# Tuning a nanobody against a SUKH-1 family protein

The target is an SMI1/KNR4 family (SUKH-1) protein from Pseudomonadota, possibly a single domain of it. The site spans exposed strands, a helix bearing aromatic and acidic side chains, and loops rich in glycine and acidic residues.

Target sequence: MEYHLTEGQLNGPAEVSAVDGLSTHLGVALPDSYIEFLKKHDGGEGFIRDSYIVFWKAEEIIDFNREYEVETYAPGIFLFASDGGGEGYGFDTEDAALPIVRIPFIGVERKYAISVASDIPDLFARLADRNEWPE

Starting nanobody (VHH): EVQLLESGGGEVQPGGSLRLSCAASGFTFRPYLMSWYRQAPGKQREWVSVIGYLGITRYAESVKGRFTISRDNAKNTLYLQMSSLRAEDTAVYYCAKEASPLGGTGADYWGQGTLVTVKP

Co-folded model of the target and the binder:
Amino acid sequence: MEYHLTEGQLNGPAEVSAVDGLSTHLGVALPDSYIEFLKKHDGGEGFIRDSYIVFWKAEEIIDFNREYEVETYAPGIFLFASDGGGEGYGFDTEDAALPIVRIPFIGVERKYAISVASDIPDLFARLADRNEWPE
Amino acid sequence: EVQLLESGGGEVQPGGSLRLSCAASGFTFRPYLMSWYRQAPGKQREWVSVIGYLGITRYAESVKGRFTISRDNAKNTLYLQMSSLRAEDTAVYYCAKEASPLGGTGADYWGQGTLVTVKP
């Protein structure tokens, strides 16, 4: 799948060692769609139609999850992106399908996570068709 | 504790320039959208500009072409370079950590503000 952001940029490929470091950190395989995304784009920032998104660089993801204390407050969630403000996107690793959830950074807890997409291509499609996210 | 400290405000003649700075601490600066807002006397606070994780910028129409937002992630500092200043730019300028993706919809933390006065 070819990915595009408007009024922004997608970076070139992530380093193989950075991608491997994420899988090692999680102790489970990353979703194939995300690995394929990282092979093309080590993060990015811009718009999918009217929706702003920030995909974090592979080398910064673990540090950002630590800074948000995700393991403490929302165990099993692994953040990889944000809306650039108060909401993050992550994989729910307690579900074998590894769905993408949206979770607020203020009060980051599993009970506030909302399933929003099944994989990276689905996330792009849903952001392009954006309506209200479920609460 | 999140802290945002603006500086660089002052009095300037029409057509003049100022550079505002905002020192940020108490949060992870790099992944956040950062914004400038302003509030003129008797008016509601309005969004001015936003800069993102990789340096993508947006501006309110009223300042486009005259103001430049920038950030220095190594110094945790946000900047606003203002040029071609006009009387209507007189306001208290606030640095803000955004809670919303597009700017202009609200921020969750604000600085104390720095006053910019454009003399007649």

Numbering runs sequentially along each chain, without an antibody scheme, and every change is in the binder. All structures and outcomes here come from prediction rather than measurement. Each mutant is compared with its parent, the best design at that point.

## Contacts with the target's helix and strands

The first mutant combines p.Tyr53Trp and p.Ala99Arg. Tyr53 in CDR2 lies against target Val54, Trp56 and Phe64, while Ala99 in CDR3 pairs its backbone with target Gly86. Were the binder to take on both, the predicted result would be a large loss of binding. No reliable pose emerges. Added bulk may be responsible, but neither change can be singled out.

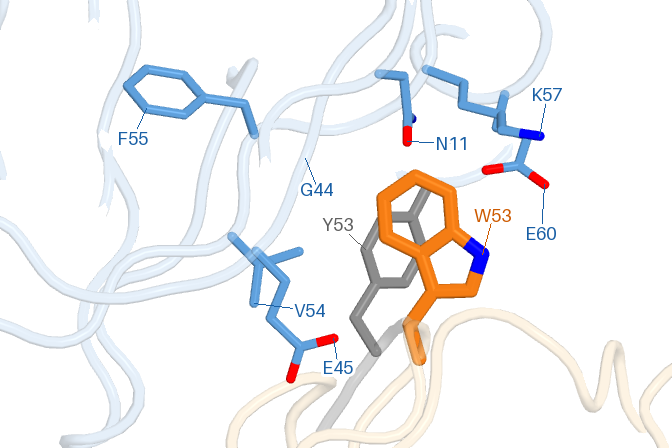
The p.Tyr53Trp change near target Val54, Lys57 and Glu60, with the old side chain gray, the new one orange and target residues blue. Here and below, any dashes link polar atoms that lie close in one sampled model; the text goes by what most predictions agree on, which may be fewer bonds.

In CDR1, p.Arg30Gln replaces an arginine that touches target Phe64 and forms a salt bridge with Glu60. Against the parent, modelled binding is weaker. The pose is uncertain, though a positive charge plausibly helps near this acidic surface.

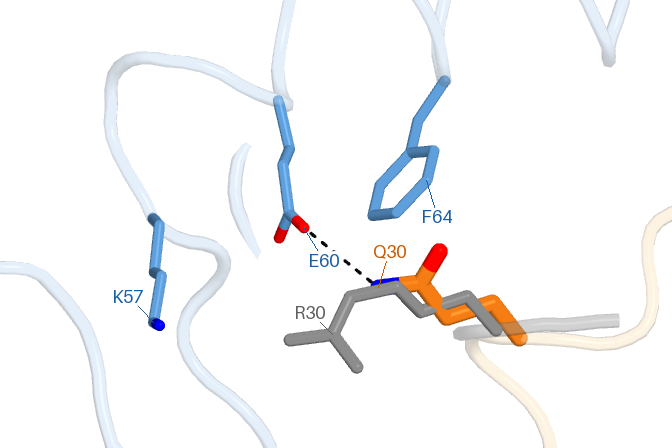
The p.Arg30Gln change beside target Lys57, Glu60 and Phe64.

In CDR3, p.Pro101Gly removes a ring resting on target Tyr52 and Asp83. Following this change, the complex is predicted to be more stable, and the mutant becomes the parent. Gly101 makes backbone hydrogen bonds with both residues, probably because it has the amide hydrogen and flexibility that proline lacks.

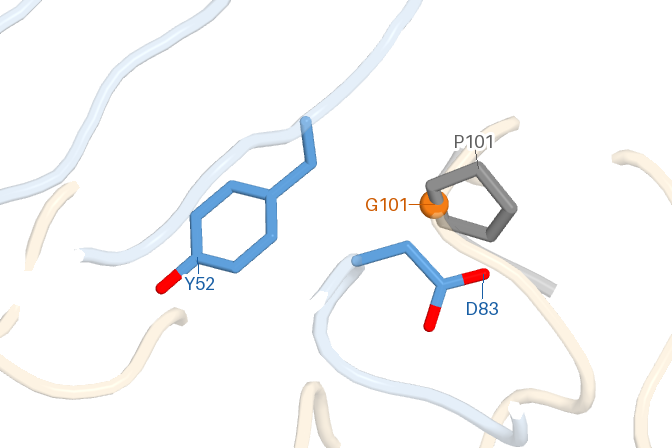
The p.Pro101Gly change with target Tyr52 and Asp83.

Next, p.Ile56Ala trims a CDR2 side chain touching target Glu7, Gly8, Glu45, Phe47 and Tyr52. Binding rises, per the model, and the change is kept. Ala56 contacts only target Glu45, retaining its backbone hydrogen bond, while binder Arg30 switches from target Glu60 to Glu67. A small residue may let the loops settle more comfortably.

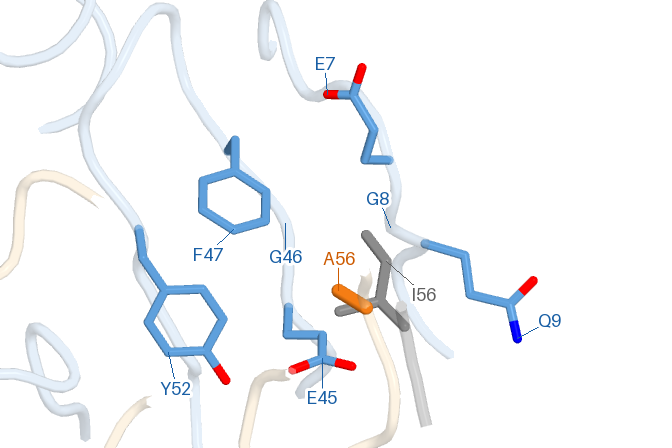
The p.Ile56Ala change among target Glu7, Glu45, Phe47 and Tyr52.

## CDR1, CDR2 and the acidic patches

The change p.Arg58Trp replaces a CDR2 arginine that forms salt bridges with target Glu7 and Asp50 and hydrogen bonds with Thr6 and the Arg49 backbone. Predicted binding is greatly reduced. Tryptophan reaches target Phe47 and Tyr52 and hydrogen-bonds to Glu7, but this apparently cannot replace the charged network.

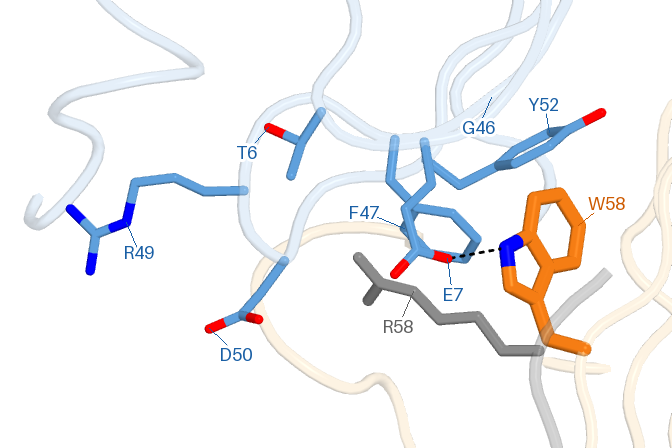
The p.Arg58Trp change near target Glu7, Phe47 and Asp50.

Pro31 in CDR1 touches target Phe105. Were the binder to take on p.Pro31Lys, a loss of binding would be expected. Lysine gains target Phe64 and a salt bridge with Glu67, but binder Tyr53 loses its contacts with target Glu60 and Phe64. The new ion pair may not repay that disturbance.

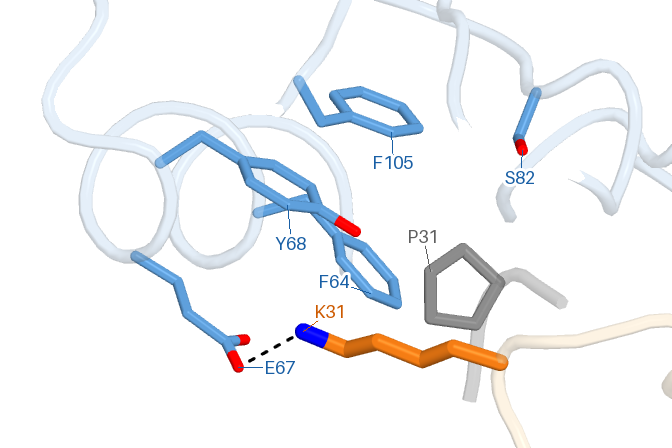
The p.Pro31Lys change with target Phe64, Glu67 and Phe105.

In CDR2, p.Leu54Asn swaps out a leucine nestled against target Gly44, Glu45 and Val54. Versus the parent, computed binding is much weaker. Asparagine holds on to target Glu45 but loses the other two, suggesting that this spot needs nonpolar packing.

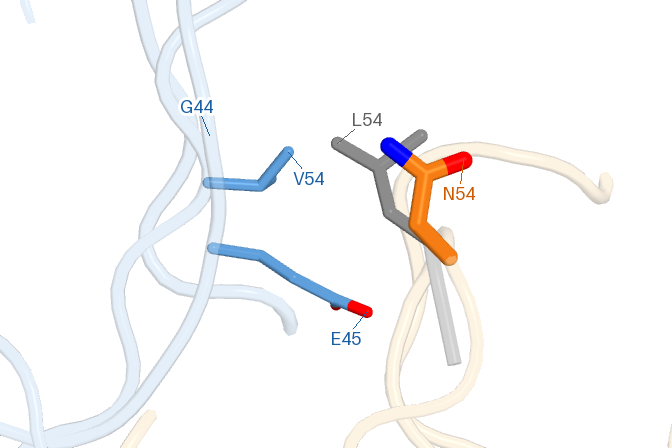
The p.Leu54Asn change against target Gly44, Glu45 and Val54.

With p.Arg30Lys, CDR1 keeps its charge where arginine now meets target Phe64 and Glu67. The modelled complex is about equally stable, so the parent stays. Lysine has no persistent contact. Taken with the glutamine mutant, this suggests that charge matters more here than a particular salt bridge.

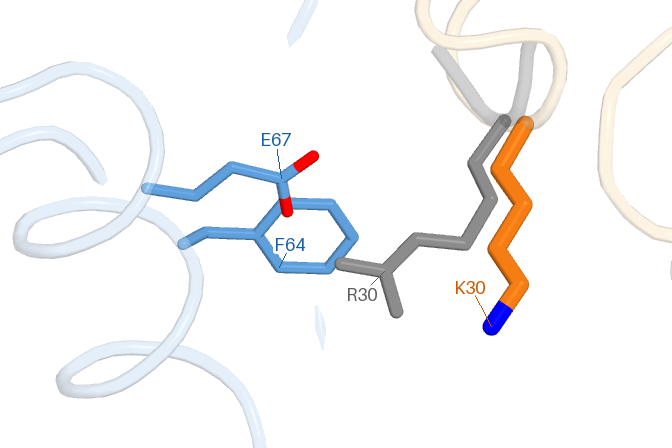
The p.Arg30Lys change beside target Phe64 and Glu67.

The pair p.Gly52Tyr and p.Gly55Arg adds side chains to CDR2, where Gly52 grazes target Glu45 and Tyr52 and the Gly55 backbone bonds to target Glu45. Binding drops sharply, per the model, leaving no dependable pose. One or both positions may need glycine's small size or backbone freedom.

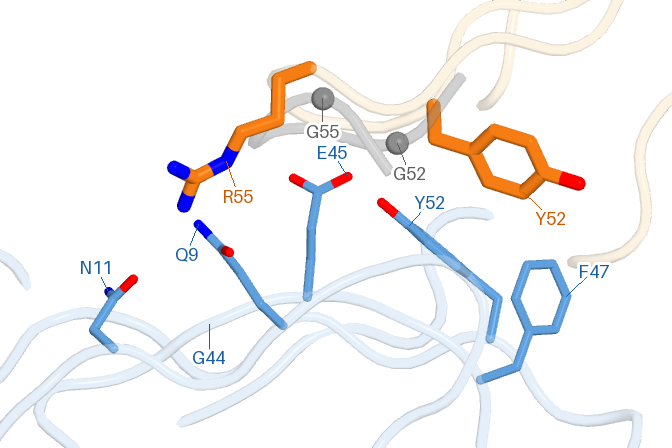
The p.Gly52Tyr and p.Gly55Arg changes near target Glu45, Phe47 and Tyr52.

Another CDR2 mutant combines p.Ala56Tyr and p.Thr57Tyr. The alanine sits on target Glu45, and the threonine just brushes target Glu7. Following these changes, predicted binding is reduced. Tyr56 covers much the same surface as the earlier isoleucine, while Tyr57 finds no lasting partner. This fits a preference for a small residue at 56, although position 57 could contribute.

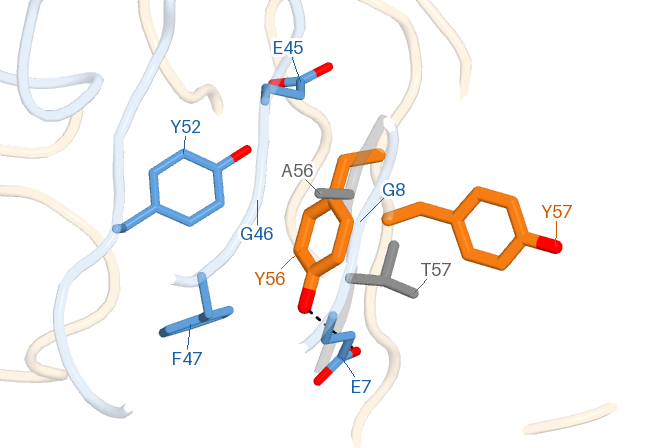
The p.Ala56Tyr and p.Thr57Tyr changes with target Glu7, Glu45 and Phe47.

## The aromatic patch and the CDR3 surface

The changes p.Pro31Arg and p.Gly103Pro come together. Pro31 touches target Phe105, and Gly103 in CDR3 pairs its backbone with target Asp50. Taking on both gives a predicted improvement in binding, and both are carried forward.

Arg31 lies on target Phe64, hydrogen-bonds to Tyr68 and takes over the Glu67 salt bridge from binder Arg30. Pro103 rests on target Phe47. Arginine's broad guanidinium group may suit this patch better than lysine's amine, but the gain could also come from the proline.

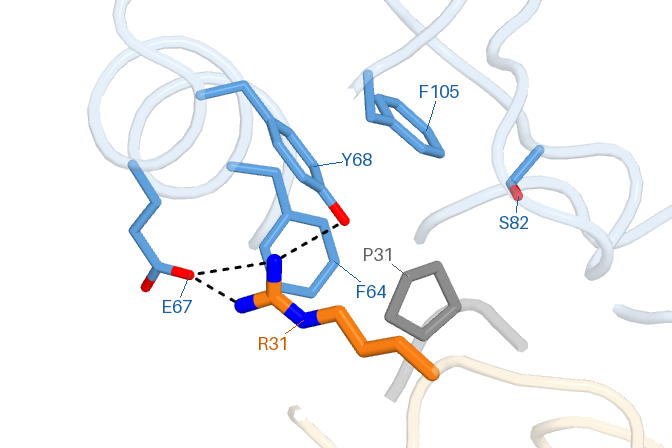
The p.Pro31Arg change with target Phe64, Glu67 and Tyr68.

The next mutant carries p.Tyr53Glu and p.Gly101Asn. Tyr53 now touches target Val54 and Phe64, and the Gly101 backbone bonds to target Tyr52 and Asp83. Compared with the parent, modelled binding is stronger, making this the new parent.

Glu53 keeps the backbone hydrogen bonds to target Glu45 and Tyr52, so the ring seems dispensable here. Asn101 retains the pairing with target Tyr52 and adds a hydrogen bond to Arg130, while binder Arg31 gains target Trp56 and Phe105. Either change could account for the benefit.

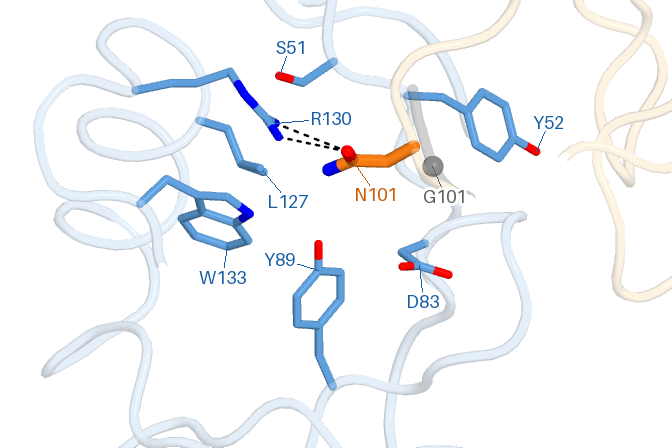
The p.Gly101Asn change among target Tyr52, Asp83 and Arg130.

Within CDR3, p.Glu98Thr alters a residue that only skims target Gly84 and Gly85, and p.Asn101Leu replaces the one bonded to target Tyr52 and Arg130. Following both, the computed complex is less stable. Thr98 remains peripheral, while Leu101 shifts to target Phe47 and Asp50. The lost hydrogen bonds are a likely cause, though the changes are not tested separately.

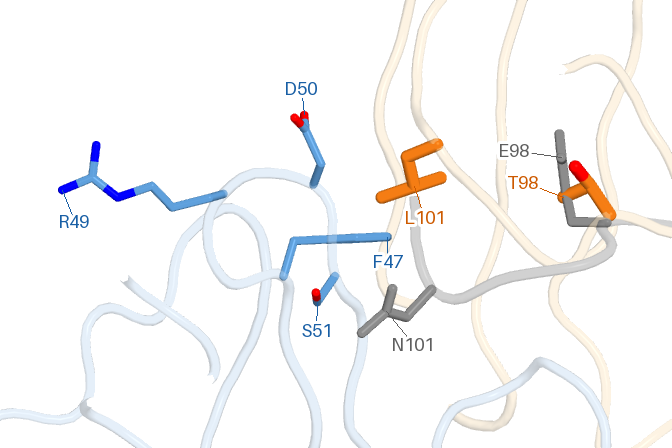
The p.Asn101Leu and p.Glu98Thr changes with target Phe47 and Asp50, the old binder laid onto the new pose.

Leu102 in CDR3 leans on target Asp50 and Arg130. With p.Leu102Tyr, binding holds roughly steady, per the model, and leucine stays. Tyrosine keeps both contacts and adds a hydrogen bond to target Asp50, which may merely replace bonds to water.

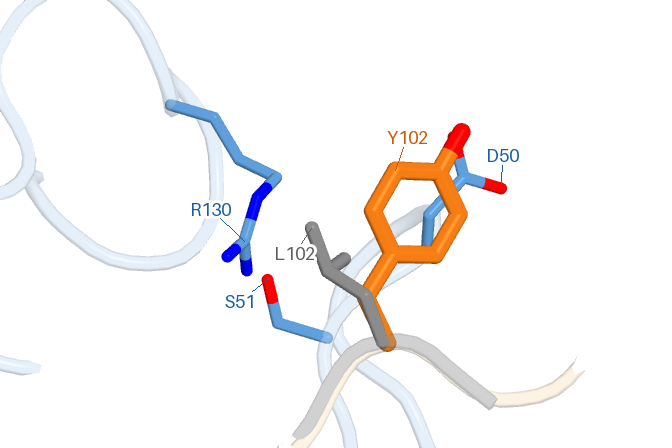
The p.Leu102Tyr change beside target Asp50, Ser51 and Arg130.

The mutant with p.Thr28Asn in CDR1 and p.Ser100Thr in CDR3 alters marginal contacts, with target Glu67 and Tyr68 and with target Asp83 to Gly85, respectively. Predicted binding is essentially unaltered, and neither is kept. Thr100 stays marginal, and Asn28 hydrogen-bonds to both helix residues. The contacts do not explain why this brings no gain.

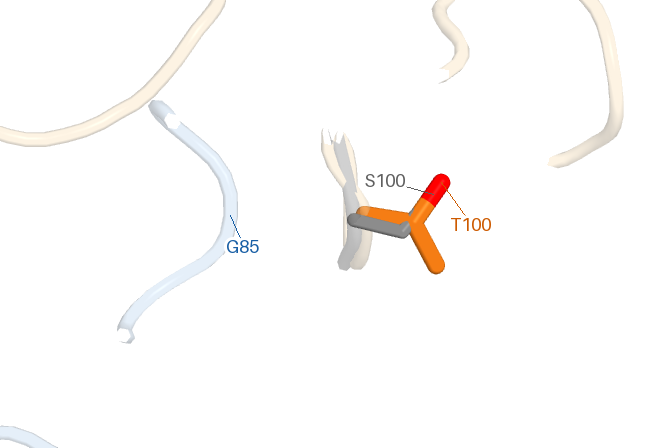
The p.Ser100Thr change near target Gly85.

Arg31 spans target Trp56, Phe64, Glu67, Tyr68 and Phe105, while Leu102 meets target Asp50 and Arg130. Were the binder to take on p.Arg31Gln and p.Leu102Phe, the expected result would be a loss of binding. Gln31 retains only target Tyr68, whereas Phe102 keeps leucine's contacts. Since tyrosine is tolerated at 102, losing arginine's charge and reach is the likelier cause.

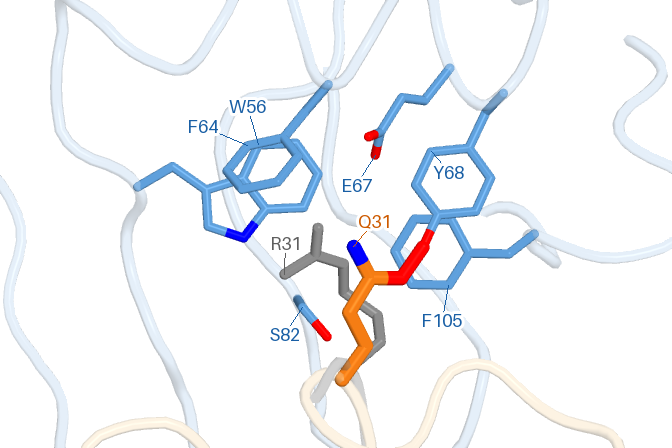
The p.Arg31Gln change among target Trp56, Phe64, Glu67, Tyr68 and Phe105.

## CDR2 along the strand

The pair p.Leu54His and p.Ala56Arg replaces residues that both lie against target Glu45 and bond to it through their backbones. Against the parent, predicted binding is far weaker, with no trustworthy pose. This agrees with the apparent preferences for a nonpolar residue at 54 and a small one at 56, without separating them.

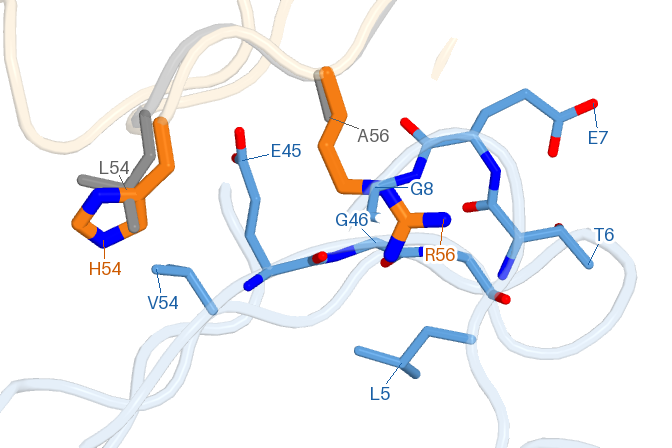
The p.Leu54His and p.Ala56Arg changes near target Glu7, Glu45 and Val54, the mutant laid onto the parent's pose.

The change p.Arg58Gly removes the side chain bridging target Glu7 and Asp50. Following it, the modelled complex is less stable. Glycine makes no sustained contact, and since tryptophan also fares poorly, arginine's charge and hydrogen bonding probably matter more than bulk.

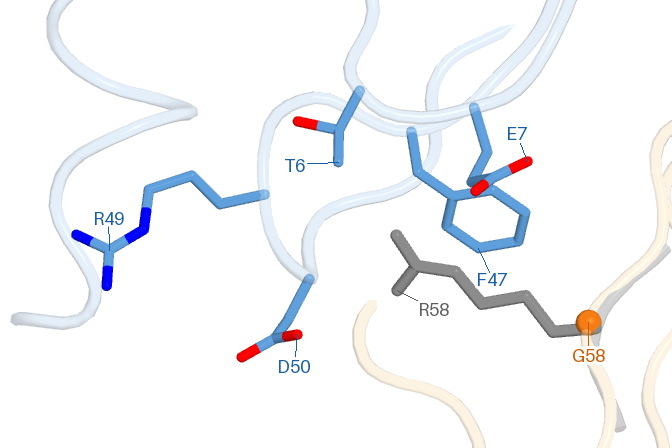
The p.Arg58Gly change with target Thr6, Glu7, Phe47 and Asp50.

## The whole interface

The best design carries p.Pro31Arg, p.Tyr53Glu, p.Ile56Ala, p.Pro101Asn and p.Gly103Pro. It has a confidently modelled interface and is predicted to bind far better than the start.

Its sequence: EVQLLESGGGEVQPGGSLRLSCAASGFTFRRYLMSWYRQAPGKQREWVSVIGELGATRYAESVKGRFTISRDNAKNTLYLQMSSLRAEDTAVYYCAKEASNLPGTGADYWGQGTLVTVKP

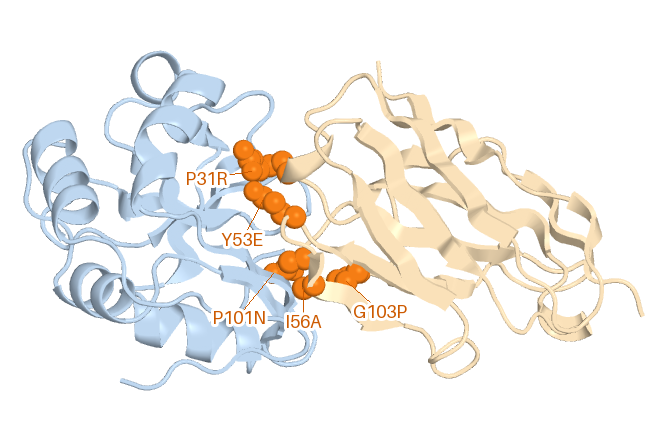
The final complex, with the target pale blue, the binder pale orange and side chains that differ from the start as orange spheres.

The predictions favor a binder that forms backbone hydrogen bonds with the target: residues 53 to 56 with target Glu45, Leu33 with target Gly84, and residue 101 with target Tyr52. Around those bonds they favor leucine at 54, a small residue at 56, and asparagine or glycine at 101. Arginine suits position 58, between target Glu7 and Asp50. Alongside binder Pro103, it also suits position 31, where target Glu67 borders the aromatic patch.

Binder positions 28, 100 and 102 tolerate the changes tried. The predictions argue against crowding CDR2 with bulky side chains, making position 54 polar, or giving up Arg31 or Arg58.